# A helical minibinder against the strands and loops of an L,D-transpeptidase

This site on an L,D-transpeptidase from Amycolatopsis posed a problem of mixed chemistry. Aliphatic and aromatic side chains on its strands lay among polar and acidic ones, while the adjoining loops offered a proline, a lysine and an aspartate. Any binder covering such a surface has to balance burying the nonpolar groups against stripping water from the polar ones.

The target sequence: TPTTSKAAPTTTKPKPKPKPAPPANPGVPCAAAAAASGTAACVDISAHQAWLLQGGKVVYGPVKMLPGRKSNPTPTGTFHVLSKEKMHLSKEFDNAEMPNSVFFYPGDAFHTGSLSVYSHGCIHLSAAASLKFFNTLHVGDVVQVVP

The starting binder, 94 residues long: QGLLEFVAARVFGLSQEDIREFKRALAKLSREELEKLLEEAREIYEEARREDKEAFRKFKAGEISALEAHLAQRRINNFYVAVQQIEKALKALQ

The two are predicted to dock like this:
Amino acid sequence: TPTTSKAAPTTTKPKPKPKPAPPANPGVPCAAAAAASGTAACVDISAHQAWLLQGGKVVYGPVKMLPGRKSNPTPTGTFHVLSKEKMHLSKEFDNAEMPNSVFFYPGDAFHTGSLSVYSHGCIHLSAAASLKFFNTLHVGDVVQVVP
Amino acid sequence: QGLLEFVAARVFGLSQEDIREFKRALAKLSREELEKLLEEAREIYEEARREDKEAFRKFKAGEISALEAHLAQRRINNFYVAVQQIEKALKALQ
């Protein structure tokens, strides 16, 4: 039985295994917020939902949120709380009140605001939800915003 | 005197207590003193607006941190509030 066998193409050495992907379902769509060791916030822009986490566990939410309009979109990415102001007065909107402001990006914050009118980049929450975010988040905490 | 330095020193923003203290100090000033203070506060506010535009550009270019850009915005708001409070104090003297 004439048999011609060719050597298998086995000249490549094993590559290191890639790091495992973060869990596909950490309970929220925010892998970085879920990985944070302290308090964190997760925002899902397309779902209009937000959560608070502690040590990777959801402790509050989902709650409804409303983000920036298309011409002034809320930035996406992984950020950190920059400052908190119990009552912020926005110069750009003629002294408009922004109760319970938690800033995570220059010019953008969680605050009490309309859940029916898109913002200019901030994340609107109900009065109850914004108060909970304000009282729970600390400067430096992770804020992850996903599209 | 030192009232605008008080405002400037609150780099992370004016608290409600800061605003109350500022208002109490304004209530002790004459109309002439308030008018001078308002002019000074408005000049600082306009300068802060110009600096904020540059700070945001630098932040987007990776030249300064998010915190630095944020502090520039806090300064605008601090002096916006200061101008508003001085204007209210002047109106109260009428």

All structures and effects on binding here came from a structure prediction model, so they are presumably reasonable guesses, but none was measured.

## Helices 3 and 4 around the target's L82 and P106

In the starting model, binder F56 and F59 on helix 3 joined A66, A69 and Q73 on helix 4 around the target's P106. Binder H70 lay against target L82 and F103. Farther along helix 4, R74 paired with target E85, N77 hydrogen-bonded to target H88 and the L89 backbone, and Y80 rested on target K91.

The first trial combined Y45→I on helix 3 with L67→E on helix 4, and weaker binding was computed. Y45 had made no consistent contact, and L67 had only grazed target L82. The variant could not be placed reliably, so the contacts did not explain the loss, and neither mutation could be blamed alone.

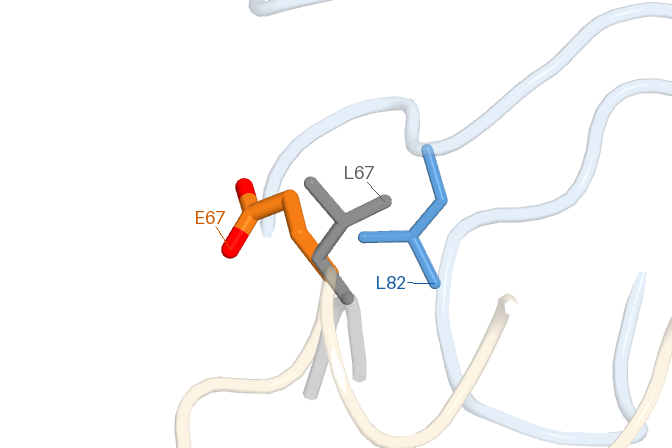
Binder L67→E beside target L82, with the old side chain gray, the new one orange and the target blue. In every panel, a dashed line is a polar contact in that particular model; the text counts only contacts that most of the models share.

With H70→Q, engagement with the target likely fell sharply. Besides lying against target L82 and F103, the histidine had hydrogen-bonded to S83, whereas the glutamine variant had no dependable bound position. Glutamine can also form hydrogen bonds, so the missing ingredient may have been the flat, rigid ring.

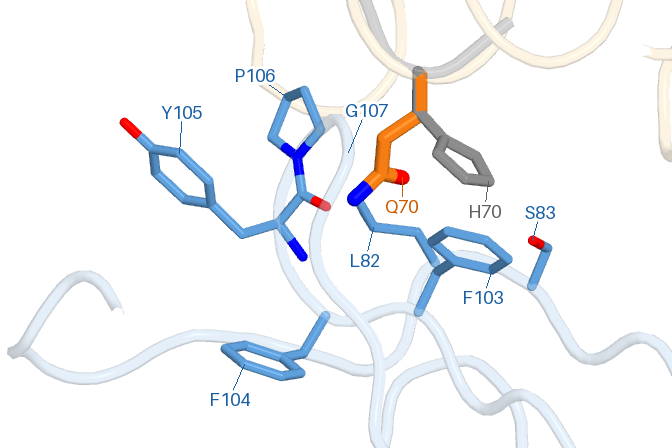
Binder H70→Q, overlaid on the earlier design's pose, near target L82, S83, F103 and P106.

The predicted effect of A66→E was strongly unfavorable. The alanine had sat against target P106, and the model found no convincing arrangement with glutamate there. A larger, charged side chain presumably suited this close nonpolar contact poorly.

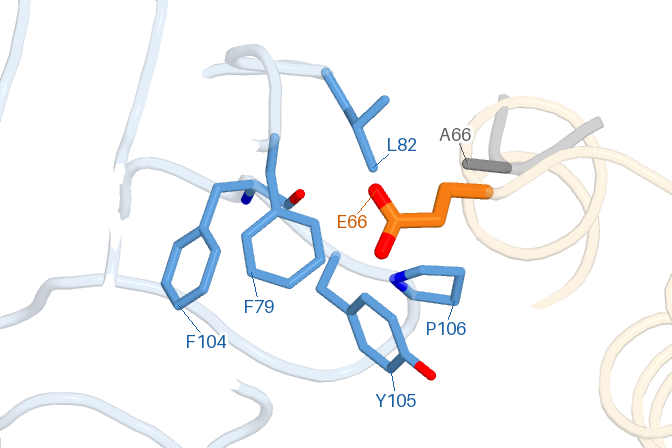
Binder A66→E, overlaid on the earlier design's pose, near target L82, Y105 and P106.

L67→K and Y80→L, both on helix 4, brought predicted binding down relative to the best design so far, still the starting one. They replaced a marginal contact with target L82 and a ring lying on target K91, and the resulting pose was uncertain. Aromatic rings make good partners for lysine, so losing the tyrosine may have mattered, but the trial did not isolate it.

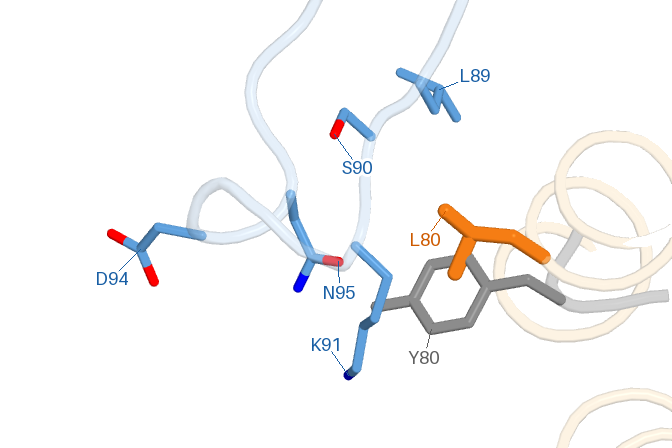
Binder Y80→L near target L89, K91, D94 and N95.

## From the target's M87 to its Y105

Q16→E on helix 2, together with I76→A on helix 4, was expected to improve binding. E16 settled against target M87, which the glutamine had only brushed, while position 76 stayed at the fringe of target K91. Elsewhere, binder F12, F56 and N77 gained packing against target S83, Y105 and K91, respectively. This suggested a small reseating of the binder, though neither mutation could be credited separately. Both were carried forward.

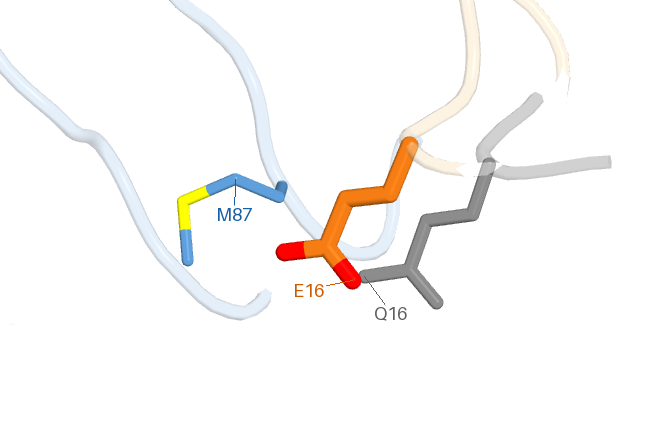
Binder Q16→E beside target M87.

For L67→A, the computation gave weaker binding. Alanine, like leucine, only skimmed target L82, but binder F12 lost its contact with target S83. The larger side chain may have helped indirectly, by supporting the binder's fold or seating, and it was retained.

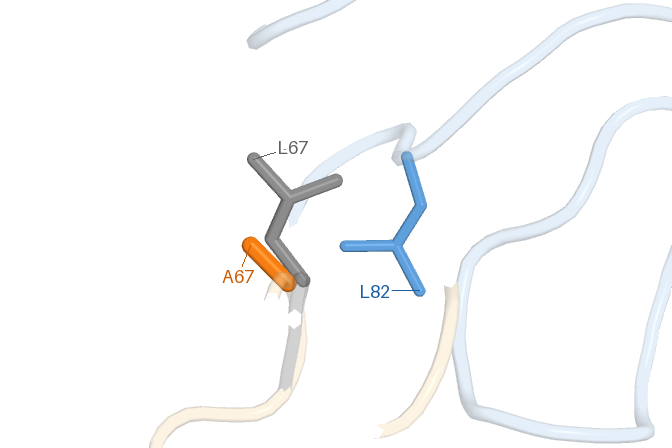
Binder L67→A beside target L82.

The F59→D variant's hold on the target likely weakened greatly. The phenylalanine had covered target Y105 and P106 from helix 3, and with aspartate no trustworthy complex emerged. A short carboxylate probably could not replace that packing between rings, and would be costly to bury.

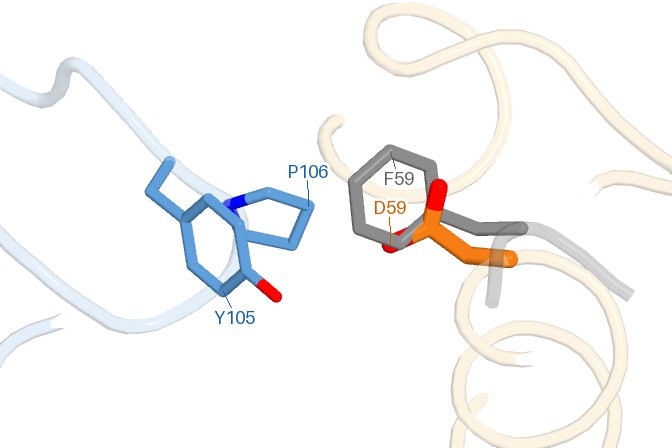
Binder F59→D, overlaid on the earlier design's pose, beside target Y105 and P106.

## The target's K91 loop and neighboring strands

Q84→K on helix 4 had a favorable predicted effect and was kept. The glutamine had hydrogen-bonded to target D94 and N95, whereas the lysine hardly reached either, so direct contacts did not account for the gain. Longer-range attraction to the aspartate was one possibility.

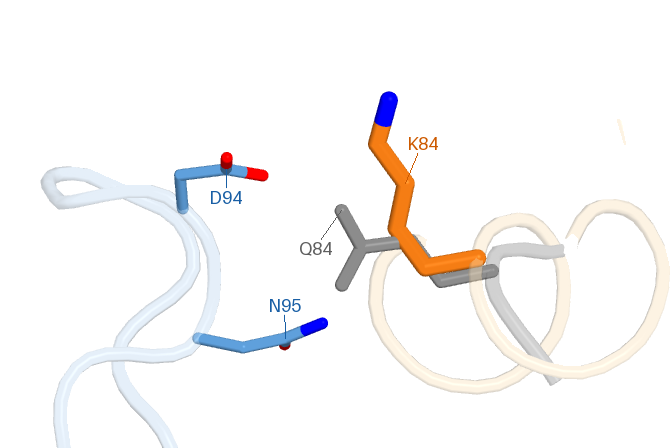
Binder Q84→K near target D94 and N95.

R49→E on helix 3 and Q73→F on helix 4 raised modelled binding above the best design so far. R49 had lacked a stable partner, but E49 formed a salt bridge with target K91. Q73 by then only grazed target G107, while F73 packed against target H88, F103 and G107. Binder N77 also gained packing on target H88, and binder Y45 lost it on target K91. Both the complementary charge and the broad ring made chemical sense, although their shares were unresolved. The pair was carried forward.

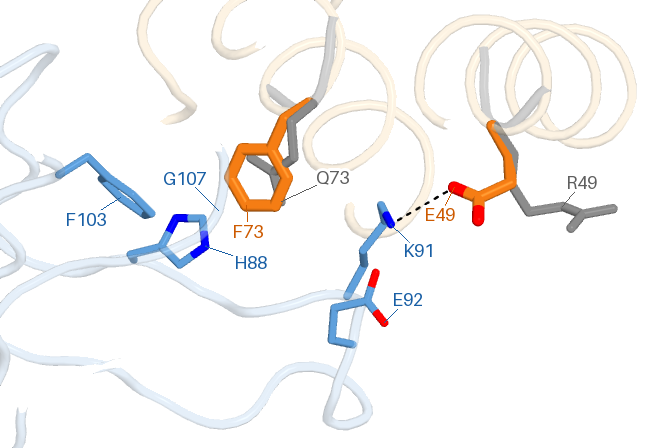
Binder Q73→F and R49→E with target H88, K91, F103 and G107.

L67→F was expected to leave binding about as it was. The ring made no more of target L82 than leucine had, although binder R74 gained packing against target E85. Given the alanine result, this position seemed to benefit from hydrophobic bulk without demanding one shape. Leucine stayed.

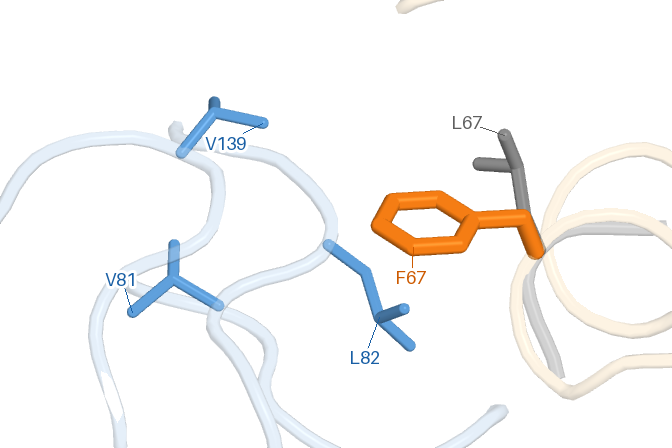
Binder L67→F near target V81, L82 and V139.

Weaker binding was computed for D52→L on helix 3. The aspartate had formed a salt bridge with target K91, which leucine scarcely contacted. Binder F56 also lost target Y105, while binder H70 gained target P106. Removing the charge pair was a plausible cause, and the mutation was dropped.

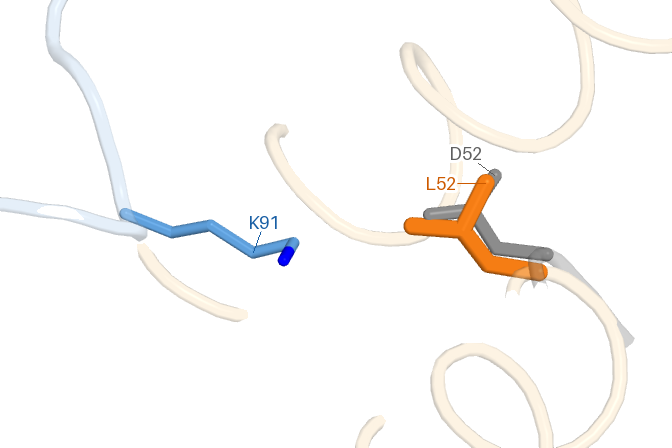
Binder D52→L beside target K91.

With E49→K and F73→W together, engagement likely faded severely. Tryptophan kept phenylalanine's partners, target H88, F103 and G107, but K49 lost the salt bridge to target K91 and found no lasting substitute. That pointed toward the charge reversal, although strain from the larger ring could not be excluded. Neither was kept.

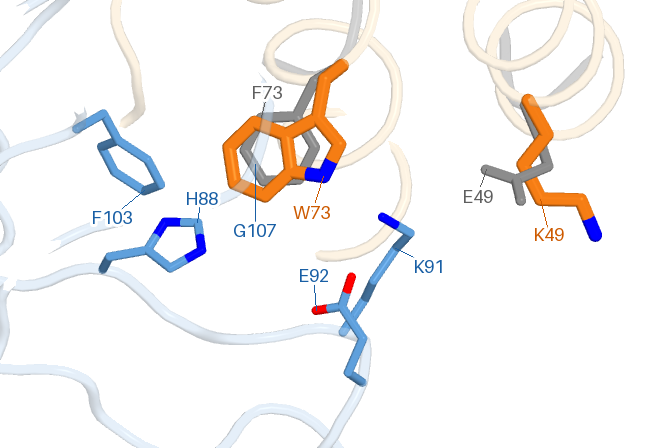
Binder F73→W and E49→K with target H88, K91, F103 and G107.

The predicted effect of R74→L on helix 4 was strongly favorable. Arginine had made a salt bridge to target E85 and a hydrogen bond to H88, whereas leucine merely brushed those two and target S83. Meanwhile, binder H70 gained packing on target P106 and a hydrogen bond to the G107 backbone. Target K91 regained binder Y45 but lost its salt bridge with binder D52 and its packing with binder A76. Perhaps the arginine had cost more in desolvation than its bonds repaid, or had kept the helix from settling. Leucine was carried forward.

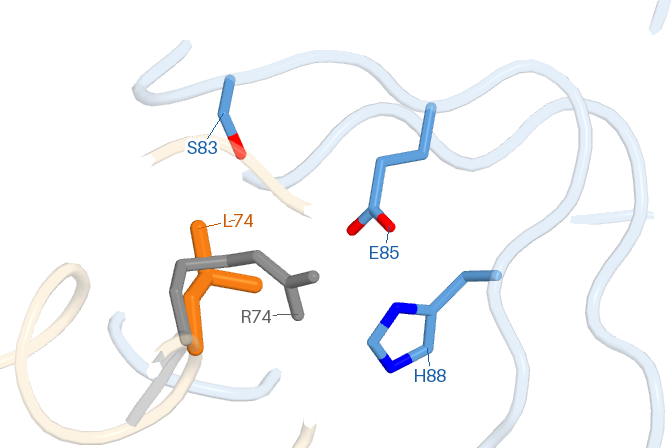
Binder R74→L near target S83, E85 and H88.

## The binder's helices 2 and 3

I19→M on helix 2 left predicted binding level with the best design so far. Isoleucine had only just reached target L89, and methionine made no persistent contact, so little seemed to depend on that touch. Isoleucine remained.

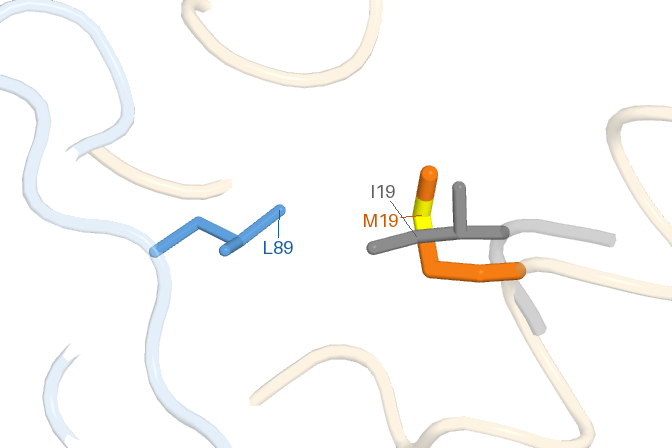
Binder I19→M near target L89.

E16→L with F56→L was expected to leave binding essentially unchanged. L16 lay against target M87 as glutamate had, suggesting that this contact needed no charge. L56 only grazed target P106, where phenylalanine had covered both Y105 and P106. The mutations might each have been neutral or might have offset one another, and neither was adopted.

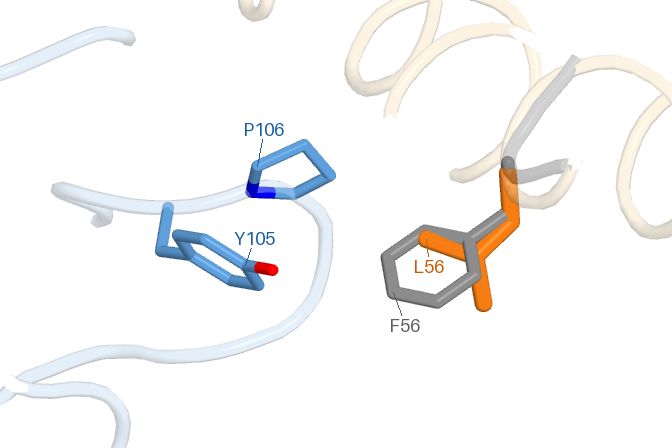
Binder F56→L beside target Y105 and P106.

## The whole interface

The best design overall carried Q16→E, R49→E, Q73→F, R74→L, I76→A and Q84→K, and was predicted to bind far better than the start.

Its sequence: QGLLEFVAARVFGLSEEDIREFKRALAKLSREELEKLLEEAREIYEEAEREDKEAFRKFKAGEISALEAHLAFLRANNFYVAVKQIEKALKALQ

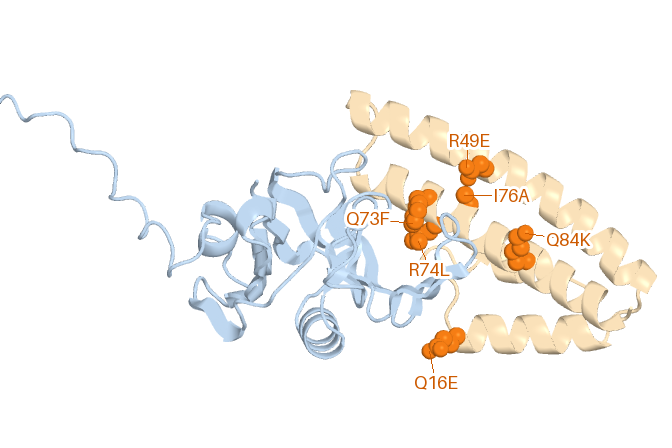
The final complex, with the target pale blue, the binder pale orange and the side chains that differ from the start as orange spheres.

The predictions favored a nonpolar enclosure for the target's Y105 and P106, with an aromatic ring at binder position 59 and a small side chain at 66. Binder A69 and F56 completed it, though the former was never varied and the latter appeared replaceable in a paired trial. At binder position 70 they favored histidine, which combined ring packing with hydrogen bonds to target S83 and the G107 backbone. Nearby, leucine was much preferred to arginine at 74, and phenylalanine at 73 belonged to a favorable pair.

Around the target's K91, the predictions favored acidic side chains at binder positions 49 and 52, although 49 was never changed alone and 52 no longer formed its salt bridge in the final model. Binder Y45, N77 and Y80 supplied the packing on that lysine. At the margins, the preferences were for a bulky hydrophobic residue at binder 67 and lysine at 84. The choices to avoid on the binder were carboxylates at 59 or 66, glutamine at 70, alanine at 67, leucine at 52 and, probably, a positive charge at 49.